A nanobody against ribonuclease P protein component 1

The target, ribonuclease P protein component 1 from Candidatus Bathyarchaeota archaeon: MGKYNMTIPKRLFGNLLGKKIKVIDSRDPTLIGREGIITFETRNMFEIELDNGKRIFIPKKICIFELYYDAKTKIILDGSVLVNRFRRLKKVLRG

The starting binder, a nanobody of 112 residues: EVQLVESGGGLVQAGGSLRLSCVASGITISTAHIAWYRQPPGNERDWVATIYSGSISYADSVKGRFTVSRDNAKNTLYLQMNSLEPEDTATYYCWDLDHNIWGQGTLVTVSS

The site joined two parts of the target: a stretch from Arg27 to Arg34 containing a short helix, and strands bearing the nonpolar Met45, Ile56, Phe57 and Pro59 alongside Lys54. Residues are numbered sequentially along each chain, not by an antibody scheme. All structures and outcomes described here were computed, and none was measured.

In the starting model, the binder's His33 in CDR1 and Thr50, Tyr52 and Ser57 in CDR2 met the first part. In CDR3, Trp95 and Asn100 lay against the nonpolar surface, while Leu97 and Asp98 made polar bonds to a target strand. The framework also took part: Trp47 covered target Arg27, Asp28 and Ile62, and Glu44 and Asp46 formed salt bridges with target Arg43 and Arg27, respectively. Each mutant was made from, and compared with, the best design so far, called the reference.

1. The first mutant changed His33 to Arg and Ser55 to Thr. His33 had hydrogen bonded to target Thr30 and Arg34, whereas Ser55 had no regular partner. The mutant scored below the reference, and its position on the target was uncertain. A long, positive side chain may have been unwelcome beside target Arg34, although the two mutations were not separated.

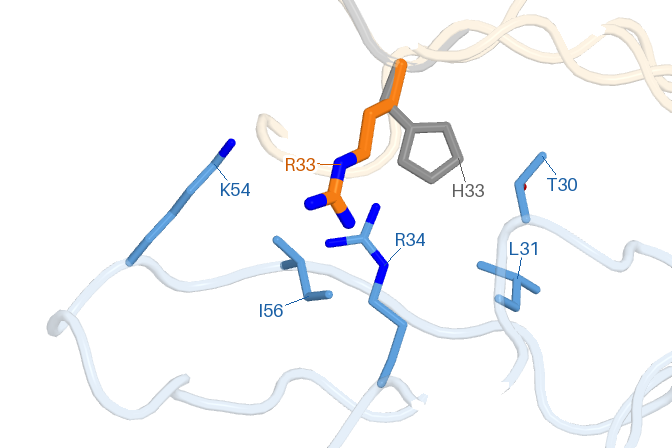
His33 to Arg is overlaid on the reference pose near target Thr30 and Arg34, with the old side chain gray, the new one orange and target residues blue. These views use one predicted model apiece and draw its polar contacts as dashes; only those that persist from model to model count as bonds in the text.

2. Three mutations came together: Tyr52 to Ser, Ser57 to Val and Trp95 to Leu. Tyr52 had rested on target Thr30 and Arg34, Ser57 had hydrogen bonded to target Asp28 and touched Pro29, and Trp95 had covered target Met45, Phe57 and Pro59. Computed binding went down. No reliable model of the complex emerged. Removing two aromatic rings probably cost contact surface, but no single mutation could be blamed.

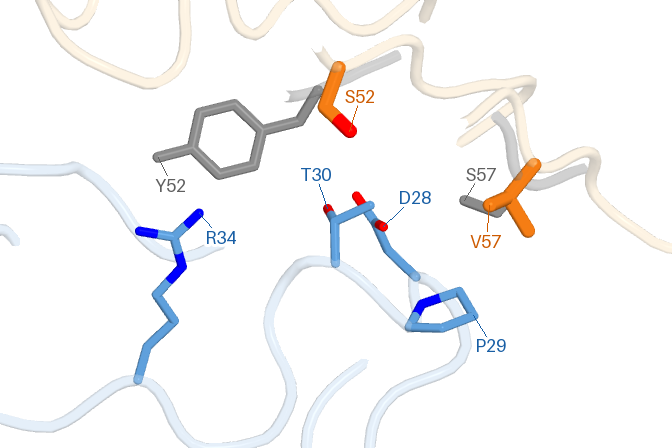
Ser57 to Val and Tyr52 to Ser are shown with target Asp28, Pro29, Thr30 and Arg34.

3. Thr50 to Arg was paired with Asn100 to Leu. Thr50 had sat against target Asp28 and Thr30, hydrogen bonding to the former, and Asn100 had leaned on target Phe57. The pair scored below the reference and left the binding mode unresolved. Arginine can pair with aspartate, but it may have been too long for this spot, and Leu100 may also have contributed.

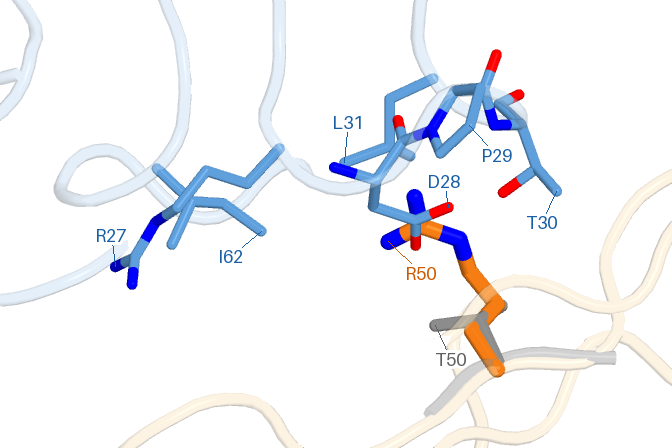
Thr50 to Arg is overlaid on the reference pose near target Asp28 and Thr30.

4. Thr50 to Ile, made alone, replaced the residue that hydrogen bonded to target Asp28. Computed binding went down, and the new contacts could not be assigned. Isoleucine is branched like threonine but is larger and lacks the hydroxyl, which suggested that the position needed a small polar group.

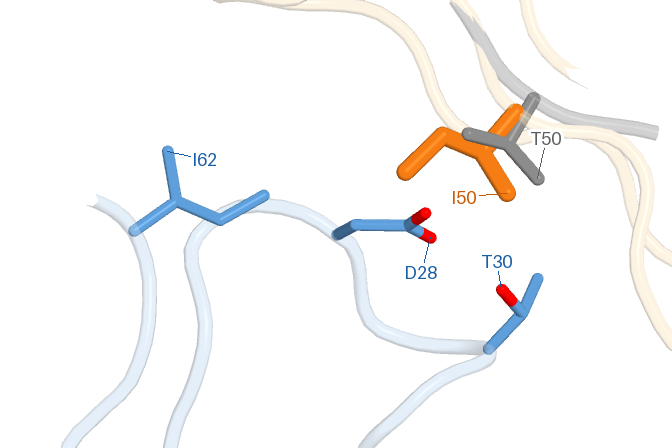
Thr50 to Ile is overlaid on the reference pose beside target Asp28, Thr30 and Ile62.

5. Asn100 to Asp exchanged the amide lying on target Phe57 for a carboxylate. This mutant scored below the reference, which remained the starting design. Its placement was unreliable. Since the two side chains have almost the same shape, the likely cost was that of holding a charge against a nonpolar surface.

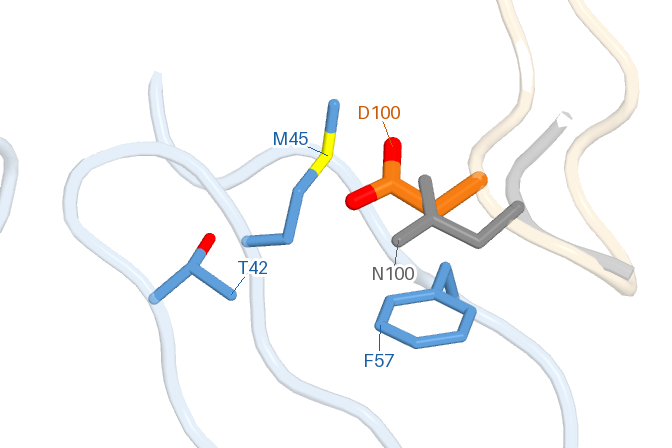
Asn100 to Asp is shown with target Thr42, Met45 and Phe57.

6. The next mutant combined Ser55 to Thr, Ile56 to Leu and Leu97 to Met. Of these binder residues, only Leu97 had held a steady contact, a hydrogen bond from its backbone to that of target Phe57. Computed binding went up, and all three mutations passed into the reference. Met97 kept the backbone bond and also reached target Leu31, while Thr55 grazed target Thr30 and Leu56 found no lasting partner. The added nonpolar contact of the flexible methionine was a plausible cause, though it was not isolated.

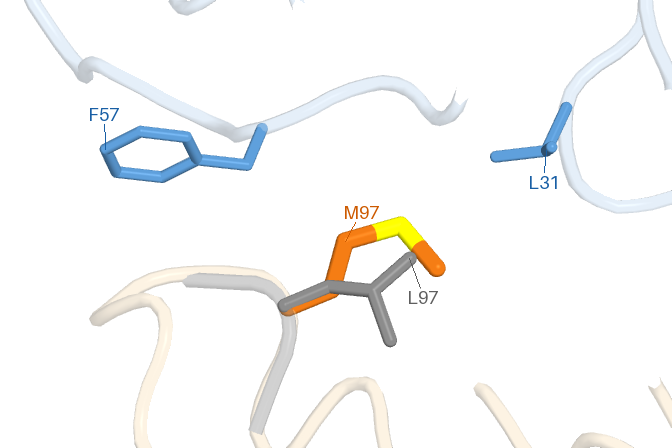
Leu97 to Met is shown with target Leu31 and Phe57.

7. Tyr52 to Glu, Ala59 to Pro and Asn100 to Ser were introduced together. Tyr52 had lain against target Arg34, Ala59 had brushed target Arg27, and Asn100 had rested on target Phe57. The mutant scored far below the reference and gave no trustworthy structure. Lost packing at positions 52 and 100, or a backbone constrained by proline, may have outweighed any attraction between glutamate and target Arg34.

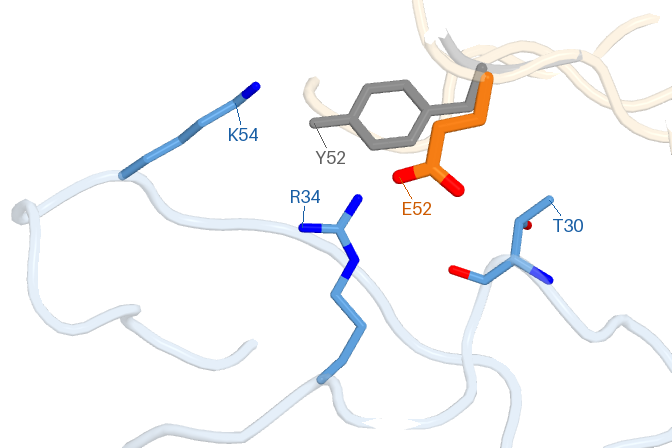
Tyr52 to Glu is overlaid on the reference pose near target Thr30, Arg34 and Lys54.

8. Thr50 to Asp and Asp98 to Thr altered two polar contacts: the hydrogen bond from Thr50 to target Asp28, and the salt bridge from Asp98 to target Lys54. Computed binding went down sharply, with no clear arrangement of the two proteins. Repulsion between the new aspartate and target Asp28, loss of the salt bridge, or both could have been responsible.

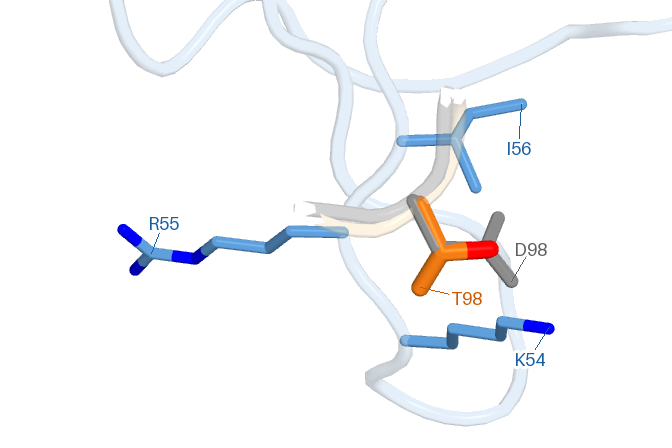
Asp98 to Thr is overlaid on the reference pose near target Lys54, Arg55 and Ile56.

9. Asp98 to Tyr put an aromatic ring in place of the acid that lay against target Lys54 and paired with its charge. The mutant scored far below the reference, and the ring could not be located with confidence. In this particular reference, the salt bridge may have been an important anchor for CDR3.

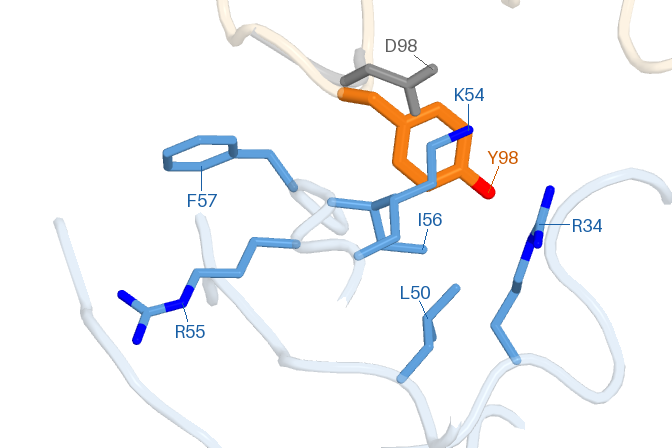
Asp98 to Tyr is overlaid on the reference pose near target Arg34, Lys54 and Ile56.

10. His33 to Phe replaced the ring that hydrogen bonded to target Thr30 and Arg34. Computed binding went down steeply, and the complex was poorly defined. Phenylalanine is aromatic but has no ring nitrogens, so the result pointed to the hydrogen bonds of histidine as its important feature.

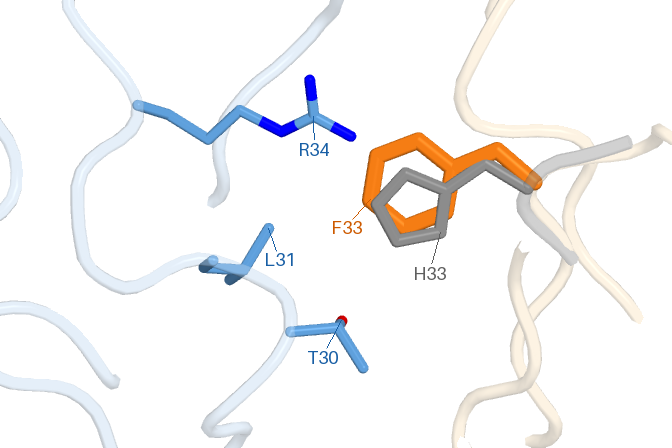
His33 to Phe is overlaid on the reference pose beside target Thr30, Leu31 and Arg34.

11. Met97 to Thr changed the residue that touched target Leu31 and shared a backbone hydrogen bond with target Phe57. It scored far below the reference, without a dependable model of its contacts. Threonine was probably too short and polar for a place that both leucine and methionine had occupied.

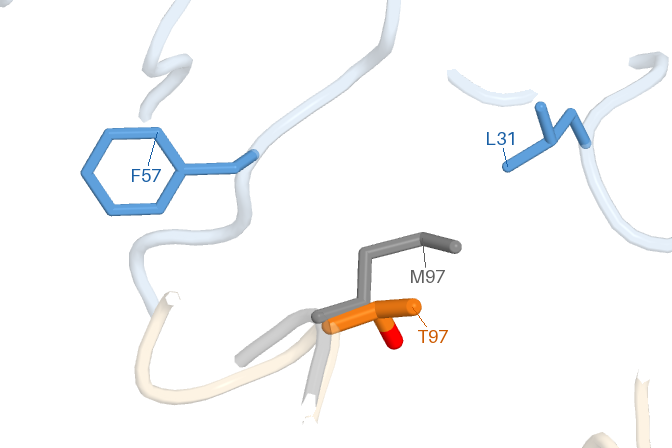
Met97 to Thr is overlaid on the reference pose near target Leu31 and Phe57.

12. Ser57 to Gly removed a side chain that had hydrogen bonded to target Asp28 and rested on Pro29. The mutant scored above the reference and replaced it. Gly57 only skimmed target Pro29, but contacts shifted elsewhere. Binder Thr55 now lay against that proline, and His33 settled onto target Thr30. In the framework, Asp46 switched its salt bridge from target Arg27 to Lys61, and Glu44 lost one it had by then formed with that lysine. The small, flexible glycine may have let the binder seat itself better, repaying the lost hydrogen bond.

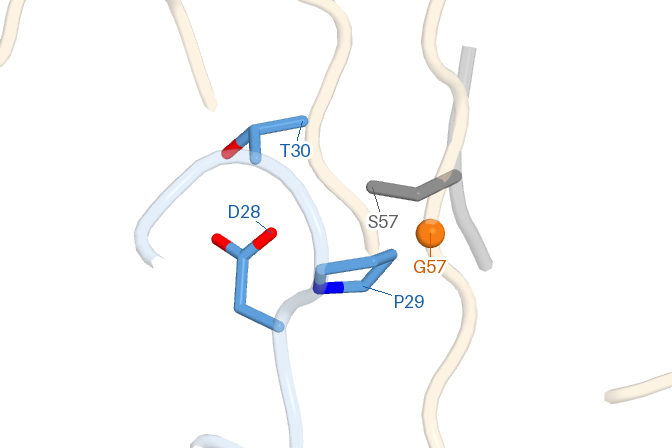
Ser57 to Gly is shown with target Asp28, Pro29 and Thr30.

13. Thr50 to Pro was combined with Asp98 to Ser. Thr50 still hydrogen bonded to target Asp28, but in the new reference Asp98 had no salt bridge and only glancing contact with target Arg34, Arg55 and Ile56. Computed binding went down by a wide margin, and no contacts could be read reliably. Proline was the likelier cause, since it lacks both the hydroxyl and the backbone NH, but its effect was not separated from that of Ser98.

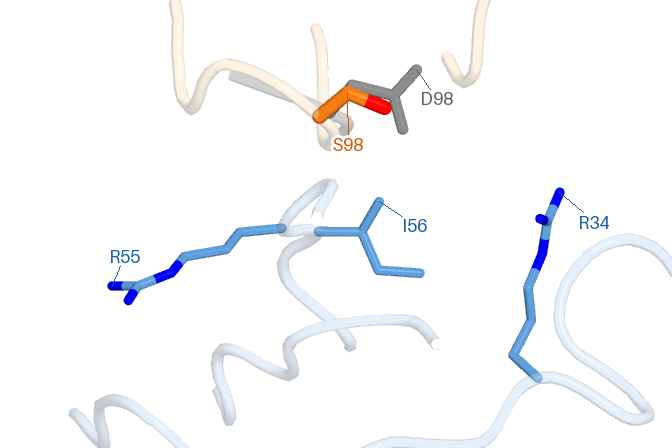
Asp98 to Ser is shown with target Arg34, Arg55 and Ile56.

14. Tyr52 to Trp and Thr55 to Met enlarged two CDR2 residues. Tyr52 had touched target Thr30 and Arg34, and Thr55 had touched target Pro29 and Thr30. The double mutant scored far below the reference, and its orientation was in doubt. Either larger side chain may have crowded the target's short helix.

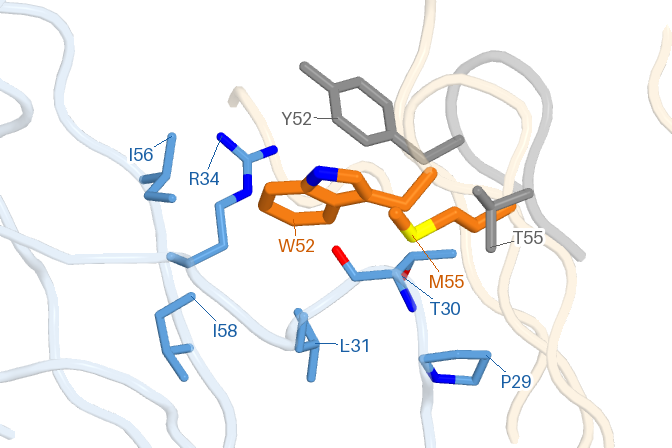
Thr55 to Met and Tyr52 to Trp are overlaid on the reference pose near target Pro29, Thr30 and Arg34.

15. His33 to Phe was tried in the current background, together with Thr55 to Leu. His33 had hydrogen bonded to target Thr30 and Arg34, and Thr55 had rested on target Pro29 and Thr30. Computed binding went far down, leaving no credible placement. The result agreed with mutant 10 in suggesting a need for the polar ring, though Leu55 may have added to the loss.

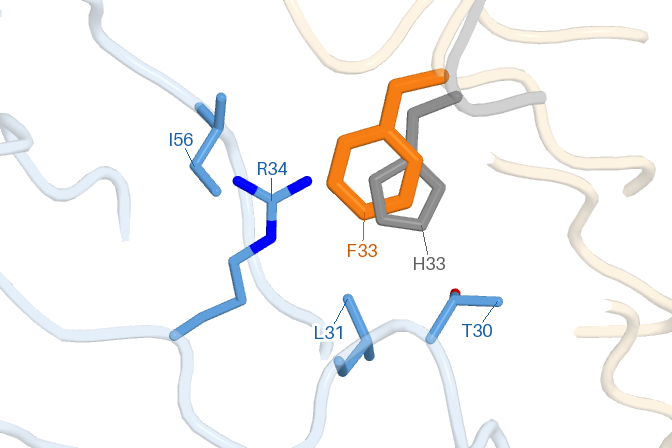
His33 to Phe is shown with target Thr30, Leu31, Arg34 and Ile56.

16. Gly57 to Tyr and Asn100 to Thr changed one residue that just reached target Pro29 and another that lay on target Phe57. This mutant scored far below the reference, and its interface was uncertain. A bulky ring at position 57 might have undone the seating that glycine allowed, while the branched threonine might have fitted target Phe57 poorly.

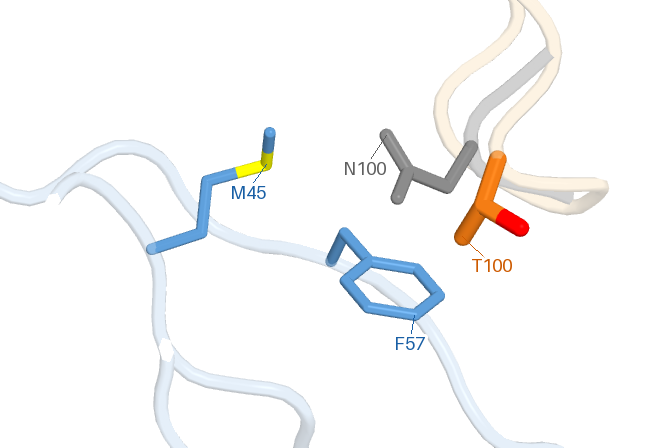
Asn100 to Thr is overlaid on the reference pose near target Met45 and Phe57.

17. Gly57 to Asn added a polar side chain where glycine had made faint contact with target Pro29. Computed binding went down heavily, and the model was too uncertain to show why. With glycine preferred over both serine and asparagine, small size or backbone freedom seemed to matter more here than the ability to hydrogen bond.

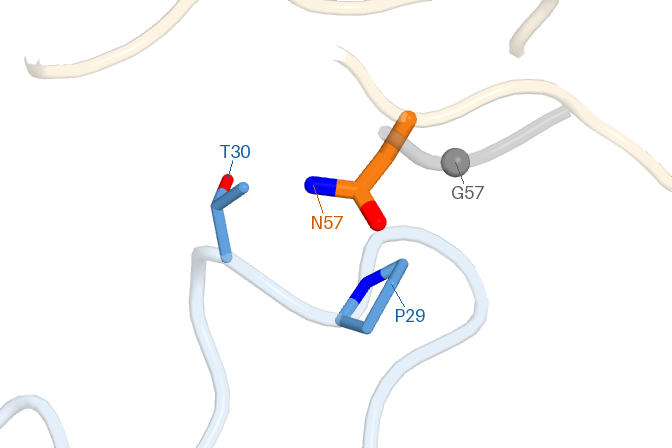
Gly57 to Asn is shown with target Pro29 and Thr30.

18. Ser53 to Arg was paired with Asp98 to Tyr. Ser53 had no consistent target contact, and Asp98 had only brushed target Arg34, Arg55 and Ile56. The mutant scored far above the reference, and both mutations were kept. Tyr98 hydrogen bonded to target Arg34 and lay against target Ile56, which binder His33 and Met97 now touched as well. Arg53 made no steady contact. Tyrosine appeared to complete a cluster around the target isoleucine and, unlike in mutant 9, it displaced no salt bridge. That could explain the opposite outcomes, but an indirect contribution from Arg53 could not be excluded.

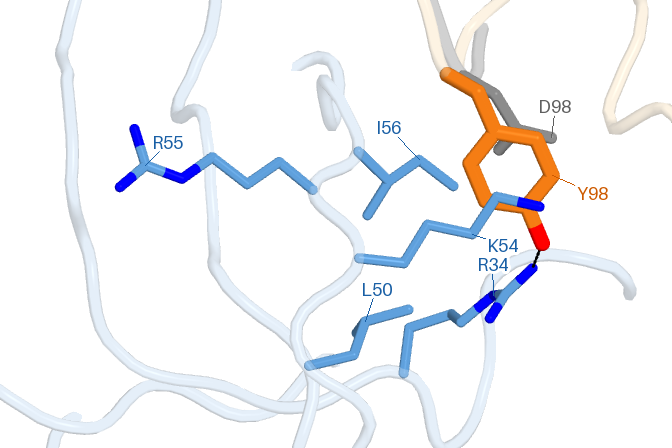
Asp98 to Tyr is shown with target Arg34, Lys54 and Ile56.

Mutant 18 was the best design overall and scored far above the start, with a confidently predicted interface. It carried Ser53 to Arg, Ser55 to Thr, Ile56 to Leu, Ser57 to Gly, Leu97 to Met and Asp98 to Tyr.

Its sequence: EVQLVESGGGLVQAGGSLRLSCVASGITISTAHIAWYRQPPGNERDWVATIYRGTLGYADSVKGRFTVSRDNAKNTLYLQMNSLEPEDTATYYCWDMYHNIWGQGTLVTVSS

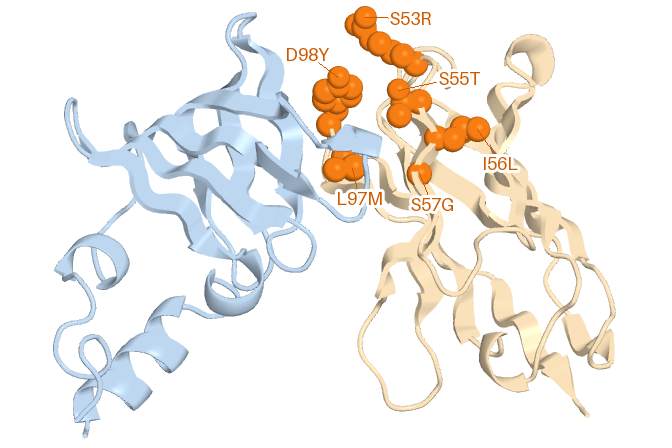
The whole final complex is shown with the target pale blue, the binder pale orange and the side chains that differ from the start as orange spheres.

Opposite target Asp28 to Arg34, the predictions favored well-placed hydrogen bonding groups without added bulk: histidine at binder position 33, threonine at 50, tyrosine at 52 and threonine at 55, with glycine at 57. Single mutations supported the choices at 33, 50 and 57, whereas the evidence at 52 and 55 came only from combinations.

Opposite the target's nonpolar surface, they favored Trp95 over target Met45, Phe57 and Pro59, a long nonpolar side chain at 97 with its backbone bonded to target Phe57, and the neutral Asn100. Tyrosine at 98, linking target Arg34 and Ile56, was favored only in the design that also had Gly57 and Arg53. Framework Trp47 and Asp46 completed the interface.

The changes to avoid, by these predictions, were nonpolar replacements for binder His33 or Thr50, extra bulk in CDR2 facing target Pro29 and Thr30, a short polar residue at 97, and a negative charge at 100 against target Phe57.